# Designing a Binder for a Greasy Patch Between Two Charges

The target is a probable nicotinate-nucleotide adenylyltransferase from a Gammaproteobacteria bacterium, an enzyme of NAD synthesis. The binder is a 65-residue minibinder.

Target sequence: MKNNTDTRIGIFGGAFDPIHLGHTIPLSEIKKTHDLSKIYFIPTNISNSKKKFFATPKQRIKMLEVCLDNKSYIIDDREIARGGISYTFETLSEISSENPNSKLYLILGLDKLNSITEWKDFEKIFEICNIIVSLRYSIDKPNKEPLIHKLLQSLILSDPAIFHRHPYGRIYIEQTSVINVSSTEIRRKLRNYASISDLVDPRLEKWLLENKVY

Starting binder sequence: MESFKERVKRIIEMVAPYADDSEEFNRLLVKAVALYFIYGSDPEELEREADELARLVEELRRRRR

Co-folded model of the target and the binder:
């Protein structure tokens, strides 16, 4: 590290069923603000809840390929290729081994941070990466603090310069643009022949209408 | 007697004031948080880990004086 510039790698997992602007716009902001050199997009094979996805793994990967054309965005199918239940620590361990000179940043929504203590080997995650929380507040809810497990609050840093000095273990709460979109809403709109314009990338909108996945 | 979870929580409180500016204290903070959430089947091992962590925290605090 003494002779190399620190590189920062974002890691963003999800069902992506489908991917939408509620994913990509906040991630673009986080990439800029935290100077992430790349972001791994890692579609889940089987979630810990074993909930089935509507689109197939191949369709979900294809949807990412259609709308993620930035070379710093890496579509990584390792969880799908591995099979079985997707465990985030296993994925992080592999990426860490492949990038020994990089700092890793797991990017989560607040709902996932609030449930992270239920993940397999979740405590080991803090020994391998930092966490950036993509926080979506409406300005119409001024006194609502994020509900974060009390002991995880001890890991939160509010100064980004201090946050980036740590190789792992810390949490940064990032206020991102509020994009009120969900995959469930998109699937519902498609089933009802309603417009999904401005909810997804236009290239993905075209692809979804042509392939009728939902 | 103080429970394991209460003991580890106290260690977290002792380390946290120093961890923002120190990689050594940050490492100890992360281990303490991790230890708090482990549900091990070997309580003697967990108590030994808490003992060692407490000792390391006190040694580092002493060296900072």
């Amino acid at each position: 590290m003494k002779n190399n510039t620190d590189t920062r790698i974002g890691i963003f997992g999800g069902a992506f069923d489908p991917i939408h602007l509620g994913h990509t716009i906040p991630l673009s902001e986080i990439k800029k603000t935290h100077d992430l050199s790349k972001i791994y997009f890692i579609p889940t094979n089987i979630s810990n809840s074993k909930k089935k996805f509507f689109a197939t793994p191949k369709q979900r990967i294809k949807m990412l390929e259609v709308c993620l054309d930035n070379k710093s965005y890496i579509i990584d199918d390792r969880e799908i290729a591995r099979g079985g239940i997707s465990y985030t620590f296993e994925t992080l361990s592999e990426i860490s081994s492949e990038n020994p000179n990089s700092k890793l940043y797991l990017i989560l929504g607040l709902d996932k941070l609030n449930s992270i203590t239920e993940w397999k080997d979740f405590e080991k995650i803090f020994e391998i990466c930092n966490i950036i929380v993509s926080l979506r507040y409406s300005i119409d809810k001024p006194n609502k603090e994020p509900l974060i497990h009390k002991l995880l609050q001890s890991l939160i840093l509010s100064d980004p310069a201090i946050f980036h000095r740590h190789p792992y273990g810390r949490i940064y709460i990032e206020q991102t643009s509020v994009i009120n979109v969900s995959s469930t809403e998109i699937r519902r709109k498609l089933r009802n022949y309603a417009s999904i314009s401005d909810l997804v990338d236009p290239r993905l909108e075209k692809w979804l209408l042509e392939n009728k996945v939902y | 007697m103080e429970s394991f979870k209460e003991r580890v929580k106290r260690i977290i409180e002792m380390v946290a004031p120093y961890a923002d500016d120190s990689e050594e204290f940050n490492r100890l903070l992360v281990k303490a948080v991790a230890l708090y959430f482990i549900y091990g089947s070997d309580p003697e091992e967990l108590e030994r880990e808490a003992d060692e962590l407490a000792r390391l925290v006190e040694e580092l605090r002493r060296r900072r004086r």

The site poses a mixed chemical problem. Its middle is greasy, with the target's F122, F126, L151, L152, L155 and L157. On one side lie the acids E123 and E127; on the other lie the basic R165 and R170, with H166 nearby. K150 adds another positive charge beside the leucines. A binder has to cover the grease without burying a charge there, and still answer the charged groups around it.

The structures are computed, and so are the verdicts: each rise or fall in binding reflects how a structure prediction model rates the modelled interface, not a laboratory measurement. Each candidate is compared with the reference, the best design so far, which at the outset is the starting binder.

## The polar edge: binder N26 and D20

Problem: N26, on the binder's second helix, hydrogen-bonds to the target's H166 and R170, lies against both, and reaches the backbone of Y168. How does N26→Q look for binding?

Solution: Poor; binding is predicted to deteriorate. The model can't settle on a position for Q26, so the asparagine's contacts are no longer reliably seen. Glutamine carries the same amide on a longer side chain, so the extra length probably suits this spot less well. The reference stays as it was.

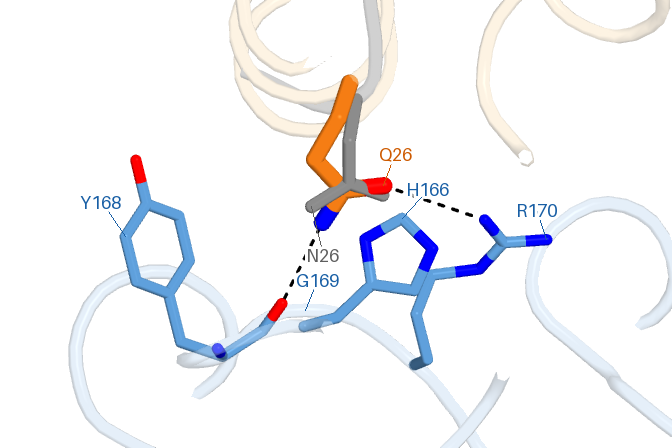
Close-up of N26→Q, with the old side chain in gray, the new one in orange and the target's H166, Y168, G169 and R170 in blue. In every panel, a dashed line is a polar contact in that particular model; only those that persist from model to model count as bonds in the text.

Problem: D20 sits in the loop between the binder's first two helices. Its side chain forms a salt bridge with the target's R170, its backbone hydrogen-bonds to H166, and it rests against L157. What does D20→N do to binding?

Solution: It weakens binding, according to the prediction. N20 has no dependable modelled position. Asparagine is close to aspartate in size but neutral, so the likely cost is the charge that pairs with R170. The reference is again unchanged.

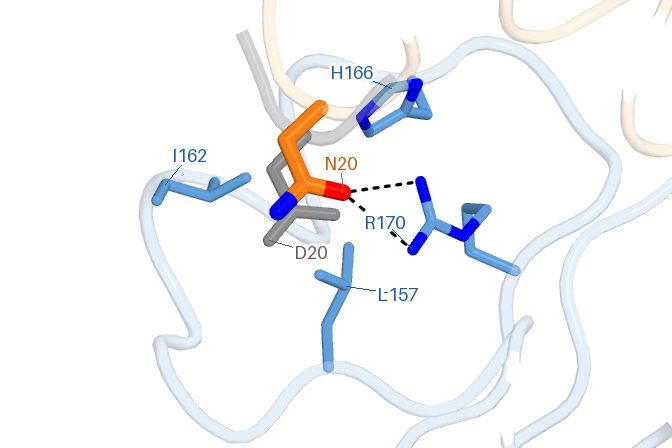
Close-up of D20→N, with the target's L157, I162, H166 and R170.

## The acidic side: binder position 34

Problem: A34, on the binder's second helix, is small and touches only the target's E123. What does A34→T do to the strength of the complex?

Solution: It strengthens the complex, the model predicts. T34 now lies against F122 and F126 as well as E123. The larger side chain probably covers surface that alanine leaves open. This candidate becomes the new reference, so T34 is carried forward.

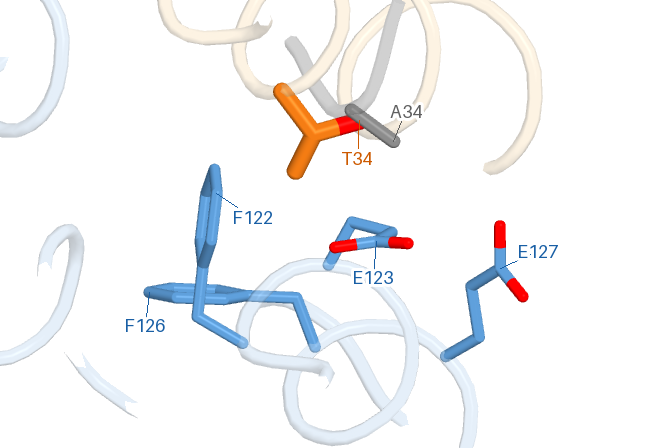
Close-up of A34→T, with the target's F122, E123, F126 and E127.

## The loop entrance: binder A19 and D20

Problem: A19 closes the binder's first helix, just before D20, and its backbone hydrogen-bonds to the target's H166. Does A19→I weaken or strengthen binding to the target?

Solution: It weakens it, and by a large predicted margin. I19 has no confident placement in the model. The change adds bulk without any polar group, so a likely explanation is that this tight turn has little room for a branched side chain. The reference keeps A19.

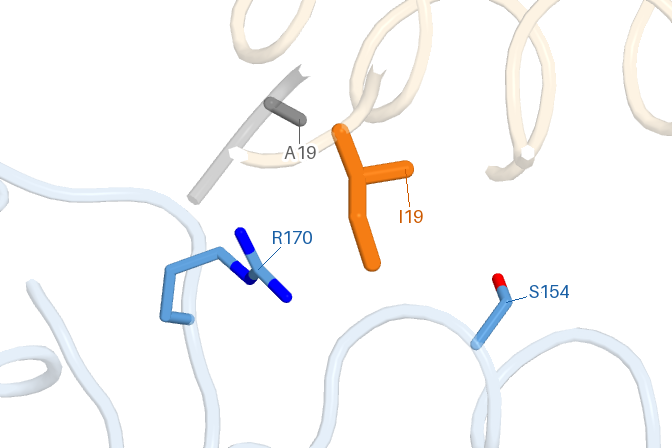
Close-up of A19→I, with the target's S154 and R170.

Problem: D20 returns, still with its salt bridge to the target's R170, its backbone hydrogen bond to H166 and its contact with L157. This time the side chain is cut back almost entirely. How does D20→A look for binding?

Solution: Very poor; predicted binding falls far below the reference. A20 isn't placed with confidence. Alanine can't form a salt bridge at all, which probably explains much of the loss and agrees with the result for the neutral asparagine. D20 stays.

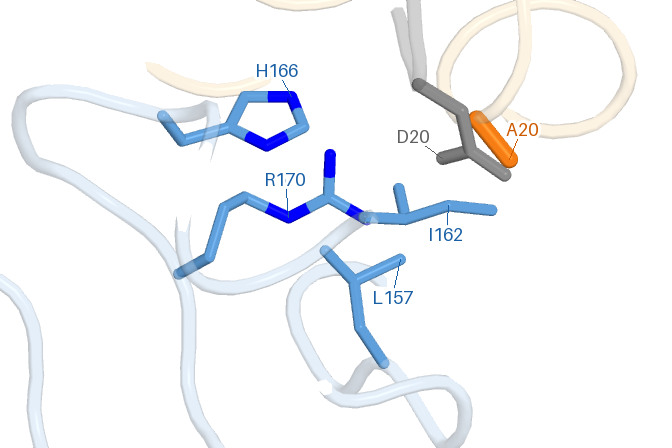
Close-up of D20→A, with the target's L157, I162, H166 and R170.

## The first helix over L151: binder positions 9 and 12

Problem: Two first-helix residues change together. K9 only grazes the target's L151, and in the starting design it also sits near K150, a like charge. I12 makes light contact with L151 and S154. What does K9→E/I12→V do to binding?

Solution: It strengthens binding greatly, by the model's estimate. E9 still just brushes L151, while V12 now sits firmly against it. Elsewhere, the binder's V33 gains contact with L151 and Y36 with H149. Replacing a positive charge near K150 with a negative one may help, but the two mutations come as a pair and their shares can't be separated. Both enter the new reference.

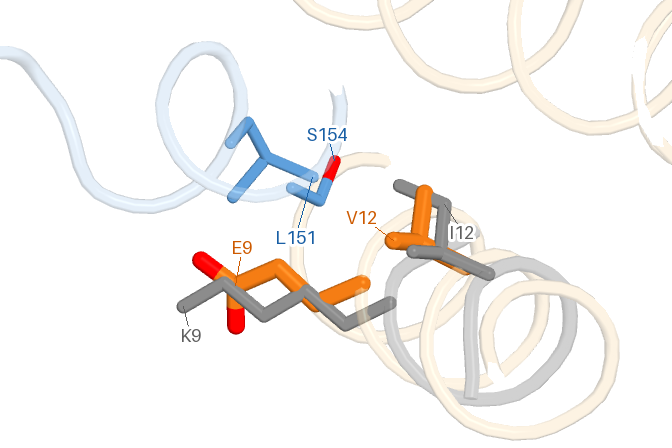
Close-up of K9→E/I12→V, with the target's L151 and S154.

Problem: V12 now lies against the target's L151, while N26 holds H166 and R170 and reaches the backbone of Y168. What does V12→E/N26→E do to the strength of the complex?

Solution: It weakens the complex severely, in the prediction. Neither glutamate has a trustworthy modelled position. A charged group is a poor match for L151, which may account for part of the loss, though this pair can't show which mutation costs more. The reference is kept.

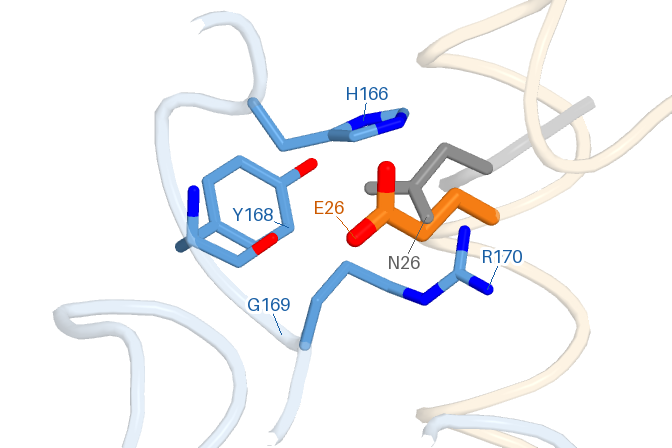
Close-up of N26→E from this pair, laid onto the earlier design's pose, with the target's H166, Y168, G169 and R170.

## The leucine ridge and its aromatic neighbor: binder V33 and F37

Problem: V33, on the second helix, nestles among the target's L151, L152 and L155. Does V33→T weaken or strengthen binding to the target?

Solution: It weakens it, by prediction. T33 keeps all three leucine contacts and even adds a hydrogen bond to S154. Threonine is similar in size to valine but more polar, so the likely price is a less greasy surface among leucines, which the new bond doesn't repay. V33 remains.

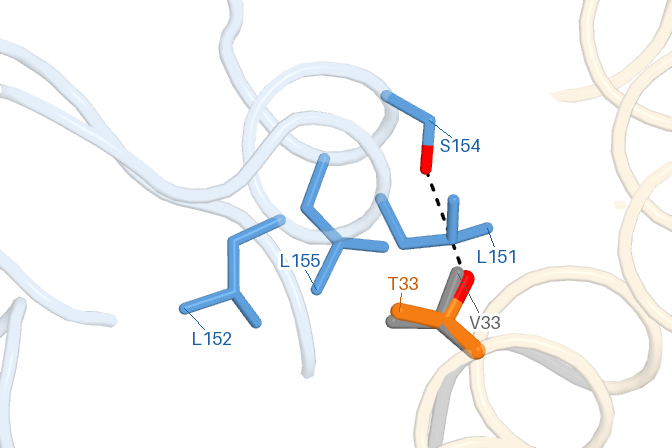
Close-up of V33→T, with the target's L151, L152, S154 and L155.

Problem: R27 has only a light touch on the target's Y168. F37, near the end of the same helix, covers T117, F122, H149, L151 and L152. How does R27→Q/F37→M look for binding?

Solution: Poor; binding is predicted to deteriorate sharply. Q27 gains a hydrogen bond to Y168. M37 picks up F126 but loses T117 and L151. Around them, the binder's K31 loses its salt bridge with E127, T34 its contact with F122, and Y36 its contact with H149. Losing the broad aromatic ring is a plausible cause, though R27 changes too. The reference is unchanged.

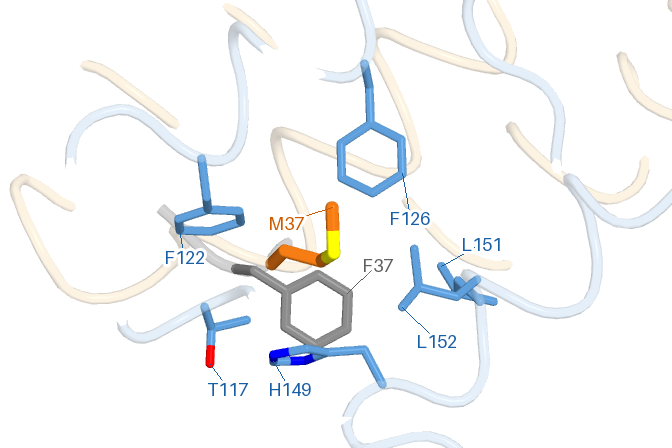
Close-up of F37→M from this pair, with the target's T117, F122, F126, H149, L151 and L152.

## The loop entrance again, and the helix end: binder A19 and Y39

Problem: In the current reference, A19 makes only slight contact with the target's H166 and R170. What does A19→S do to binding?

Solution: Nothing notable; predicted binding holds steady. The backbone of S19 now hydrogen-bonds to R170, with no visible benefit overall. Serine is nearly as small as alanine, which probably explains why it is tolerated where isoleucine isn't. With no gain to carry forward, A19 stays in the reference.

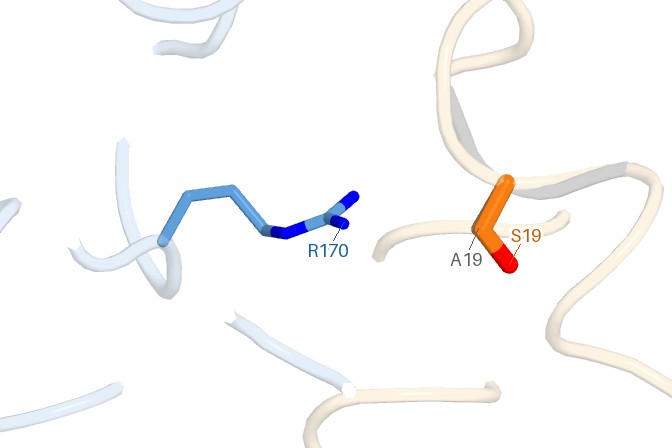
Close-up of A19→S, with the target's R170.

Problem: Y39 lies in the loop just after the second helix and merely skims the target's T117. What does Y39→T do to the strength of the complex?

Solution: It strengthens the complex, the model predicts. Yet T39 has no steady contact with the target, so the contacts don't explain the gain. This candidate becomes the reference, and T39 is carried forward.

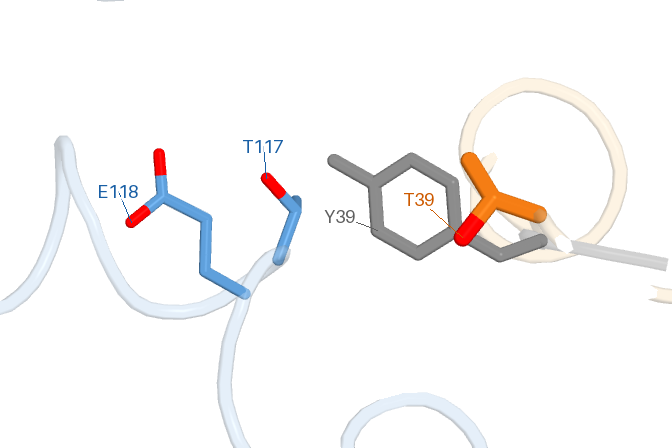
Close-up of Y39→T, with the target's T117 and E118.

## Both ends of the second helix: binder N26, F37 and L29

Problem: N26 lies against the target's H166 and R170 and hydrogen-bonds to both. F37 still covers T117, F122, H149, L151 and L152. Does N26→R/F37→I weaken or strengthen binding to the target?

Solution: It weakens it, and the predicted drop is large. The model places neither new side chain with confidence. Arginine brings a positive charge toward R170, a likely source of repulsion, but the loss can't be divided between the two mutations. The reference stands.

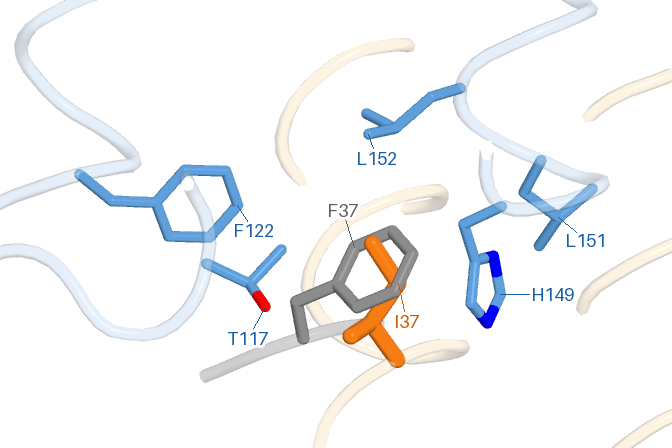
Close-up of F37→I from this pair, with the target's T117, F122, H149, L151 and L152.

Problem: N26 has the same polar contacts as before, and L29, one helical turn along, rests against the target's L155. How does N26→D/L29→M look for binding?

Solution: Very poor; a large loss is predicted. On paper the contacts look healthy: D26 keeps H166 and forms a salt bridge with R170, while M29 touches both S154 and L155. The contacts therefore don't explain the result, and the pair doesn't reveal which mutation is responsible. The reference keeps N26 and L29.

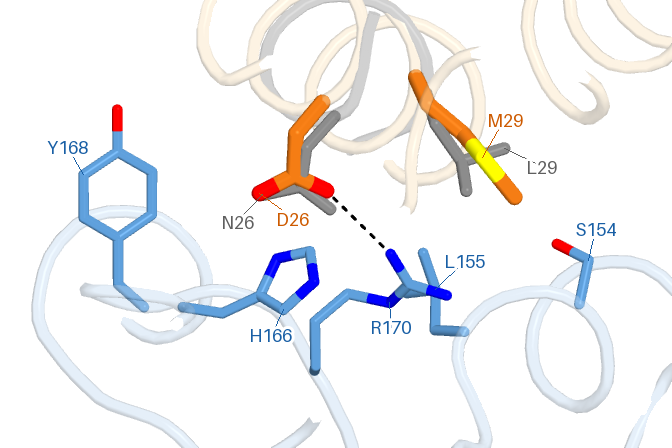
Close-up of N26→D/L29→M, with the target's S154, L155, H166, Y168 and R170.

## Crowding and charge: binder A19, V30 and T34

Problem: A19, with its slight contact to the target's H166 and R170, now gives way to a large aromatic residue. What does A19→Y do to binding?

Solution: It weakens binding, in the model's view. Y19 lies against L157, a contact that D20 gives up. D20 also loses its backbone hydrogen bond to H166 and trades its salt bridge with R170 for one with R165. The bulky ring probably disturbs its neighbor. A19 stays.

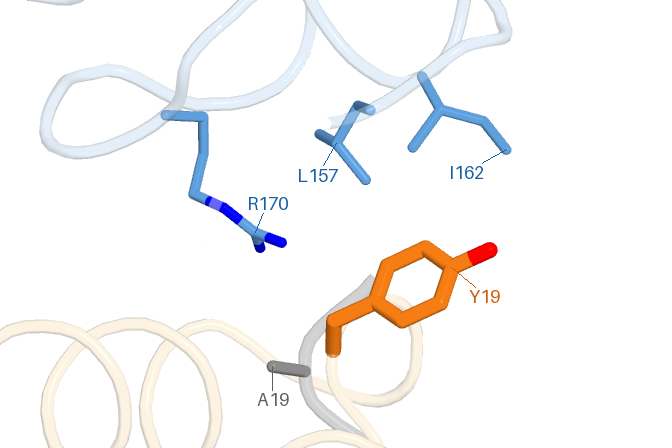
Close-up of A19→Y, with the target's L157, I162 and R170.

Problem: V30, midway along the second helix, rests against the target's F126 and G169. What does V30→D do to the strength of the complex?

Solution: It weakens the complex drastically, by prediction. D30 has no reliable modelled position. A negative charge is a poor substitute for a greasy side chain beside F126, which is the likely reason. V30 is retained.

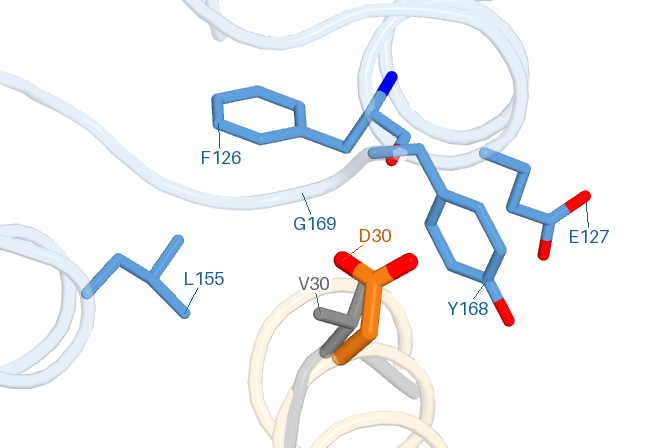
Close-up of V30→D, laid onto the earlier design's pose, with the target's F126, E127, L155, Y168 and G169.

Problem: T34, carried in the reference, lies against the target's F122, E123 and F126. Does T34→H weaken or strengthen binding to the target?

Solution: It weakens it, the model predicts. H34 keeps E123 and gains a hydrogen bond to E127, but loses both phenylalanines. The backbone of A19 gains a hydrogen bond to R170 and V30 gains contact with Y168; in exchange, K31 loses its salt bridge with E127, and V33 and F37 both lose L152. The lost greasy contact probably outweighs the new polar one. The reference keeps T34.

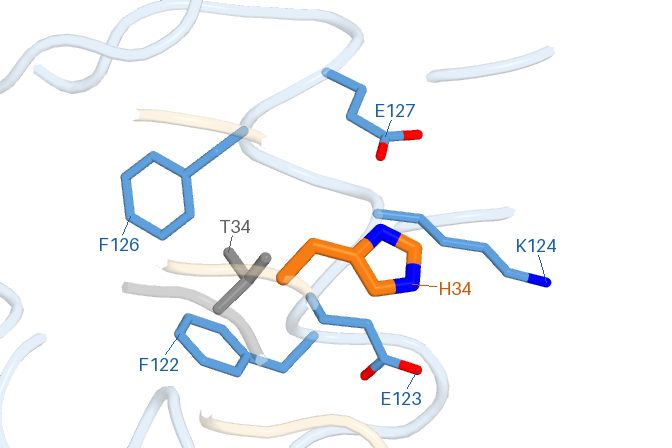
Close-up of T34→H, with the target's F122, E123, K124, F126 and E127.

## The best design

The overall best is the reference that carries K9→E, I12→V, A34→T and Y39→T. Its predicted binding is far stronger than the starting design's, and its modelled interface is confident.

Best binder sequence: MESFKERVERIVEMVAPYADDSEEFNRLLVKAVTLYFITGSDPEELEREADELARLVEELRRRRR

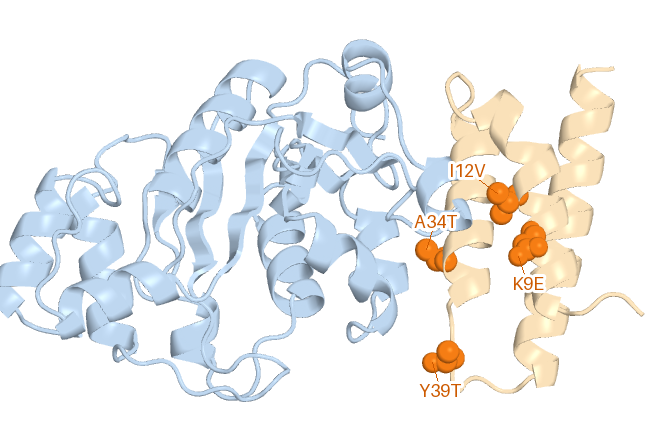
The whole final complex, with the target in pale blue, the binder in pale orange and the side chains that differ from the start as orange spheres.

## What this target wants from a binder

For the greasy center, the predictions favor a second helix with V30 facing F126, V33 among the leucines and the aromatic F37 spanning F122, H149, L151 and L152. Polar or charged replacements at 30 and 33 lose ground. Both replacements of F37 do badly too, but always alongside another mutation, so the case for the ring is strong rather than settled. L29 covers L155, and its own importance isn't isolated.

At the basic edge, the predictions favor an aspartate at 20 to pair with R170; neither a neutral nor a shortened side chain serves. Asparagine is preferred at 26: glutamine alone is worse, and the charged replacements fail only in company. Position 19 wants a small residue, alanine or serine, and not a bulky one.

At the acidic side, threonine at 34 is favored over both alanine and histidine, probably because it touches the phenylalanines while fitting beside E123. On the first helix, glutamate at 9 with valine at 12 is a good pair, though the credit remains shared. Threonine at 39 is favored for reasons the contacts don't show.

Above all, the predictions advise against putting charge into the greasy center, adding bulk at the loop entrance, or trading greasy contact for a single new hydrogen bond.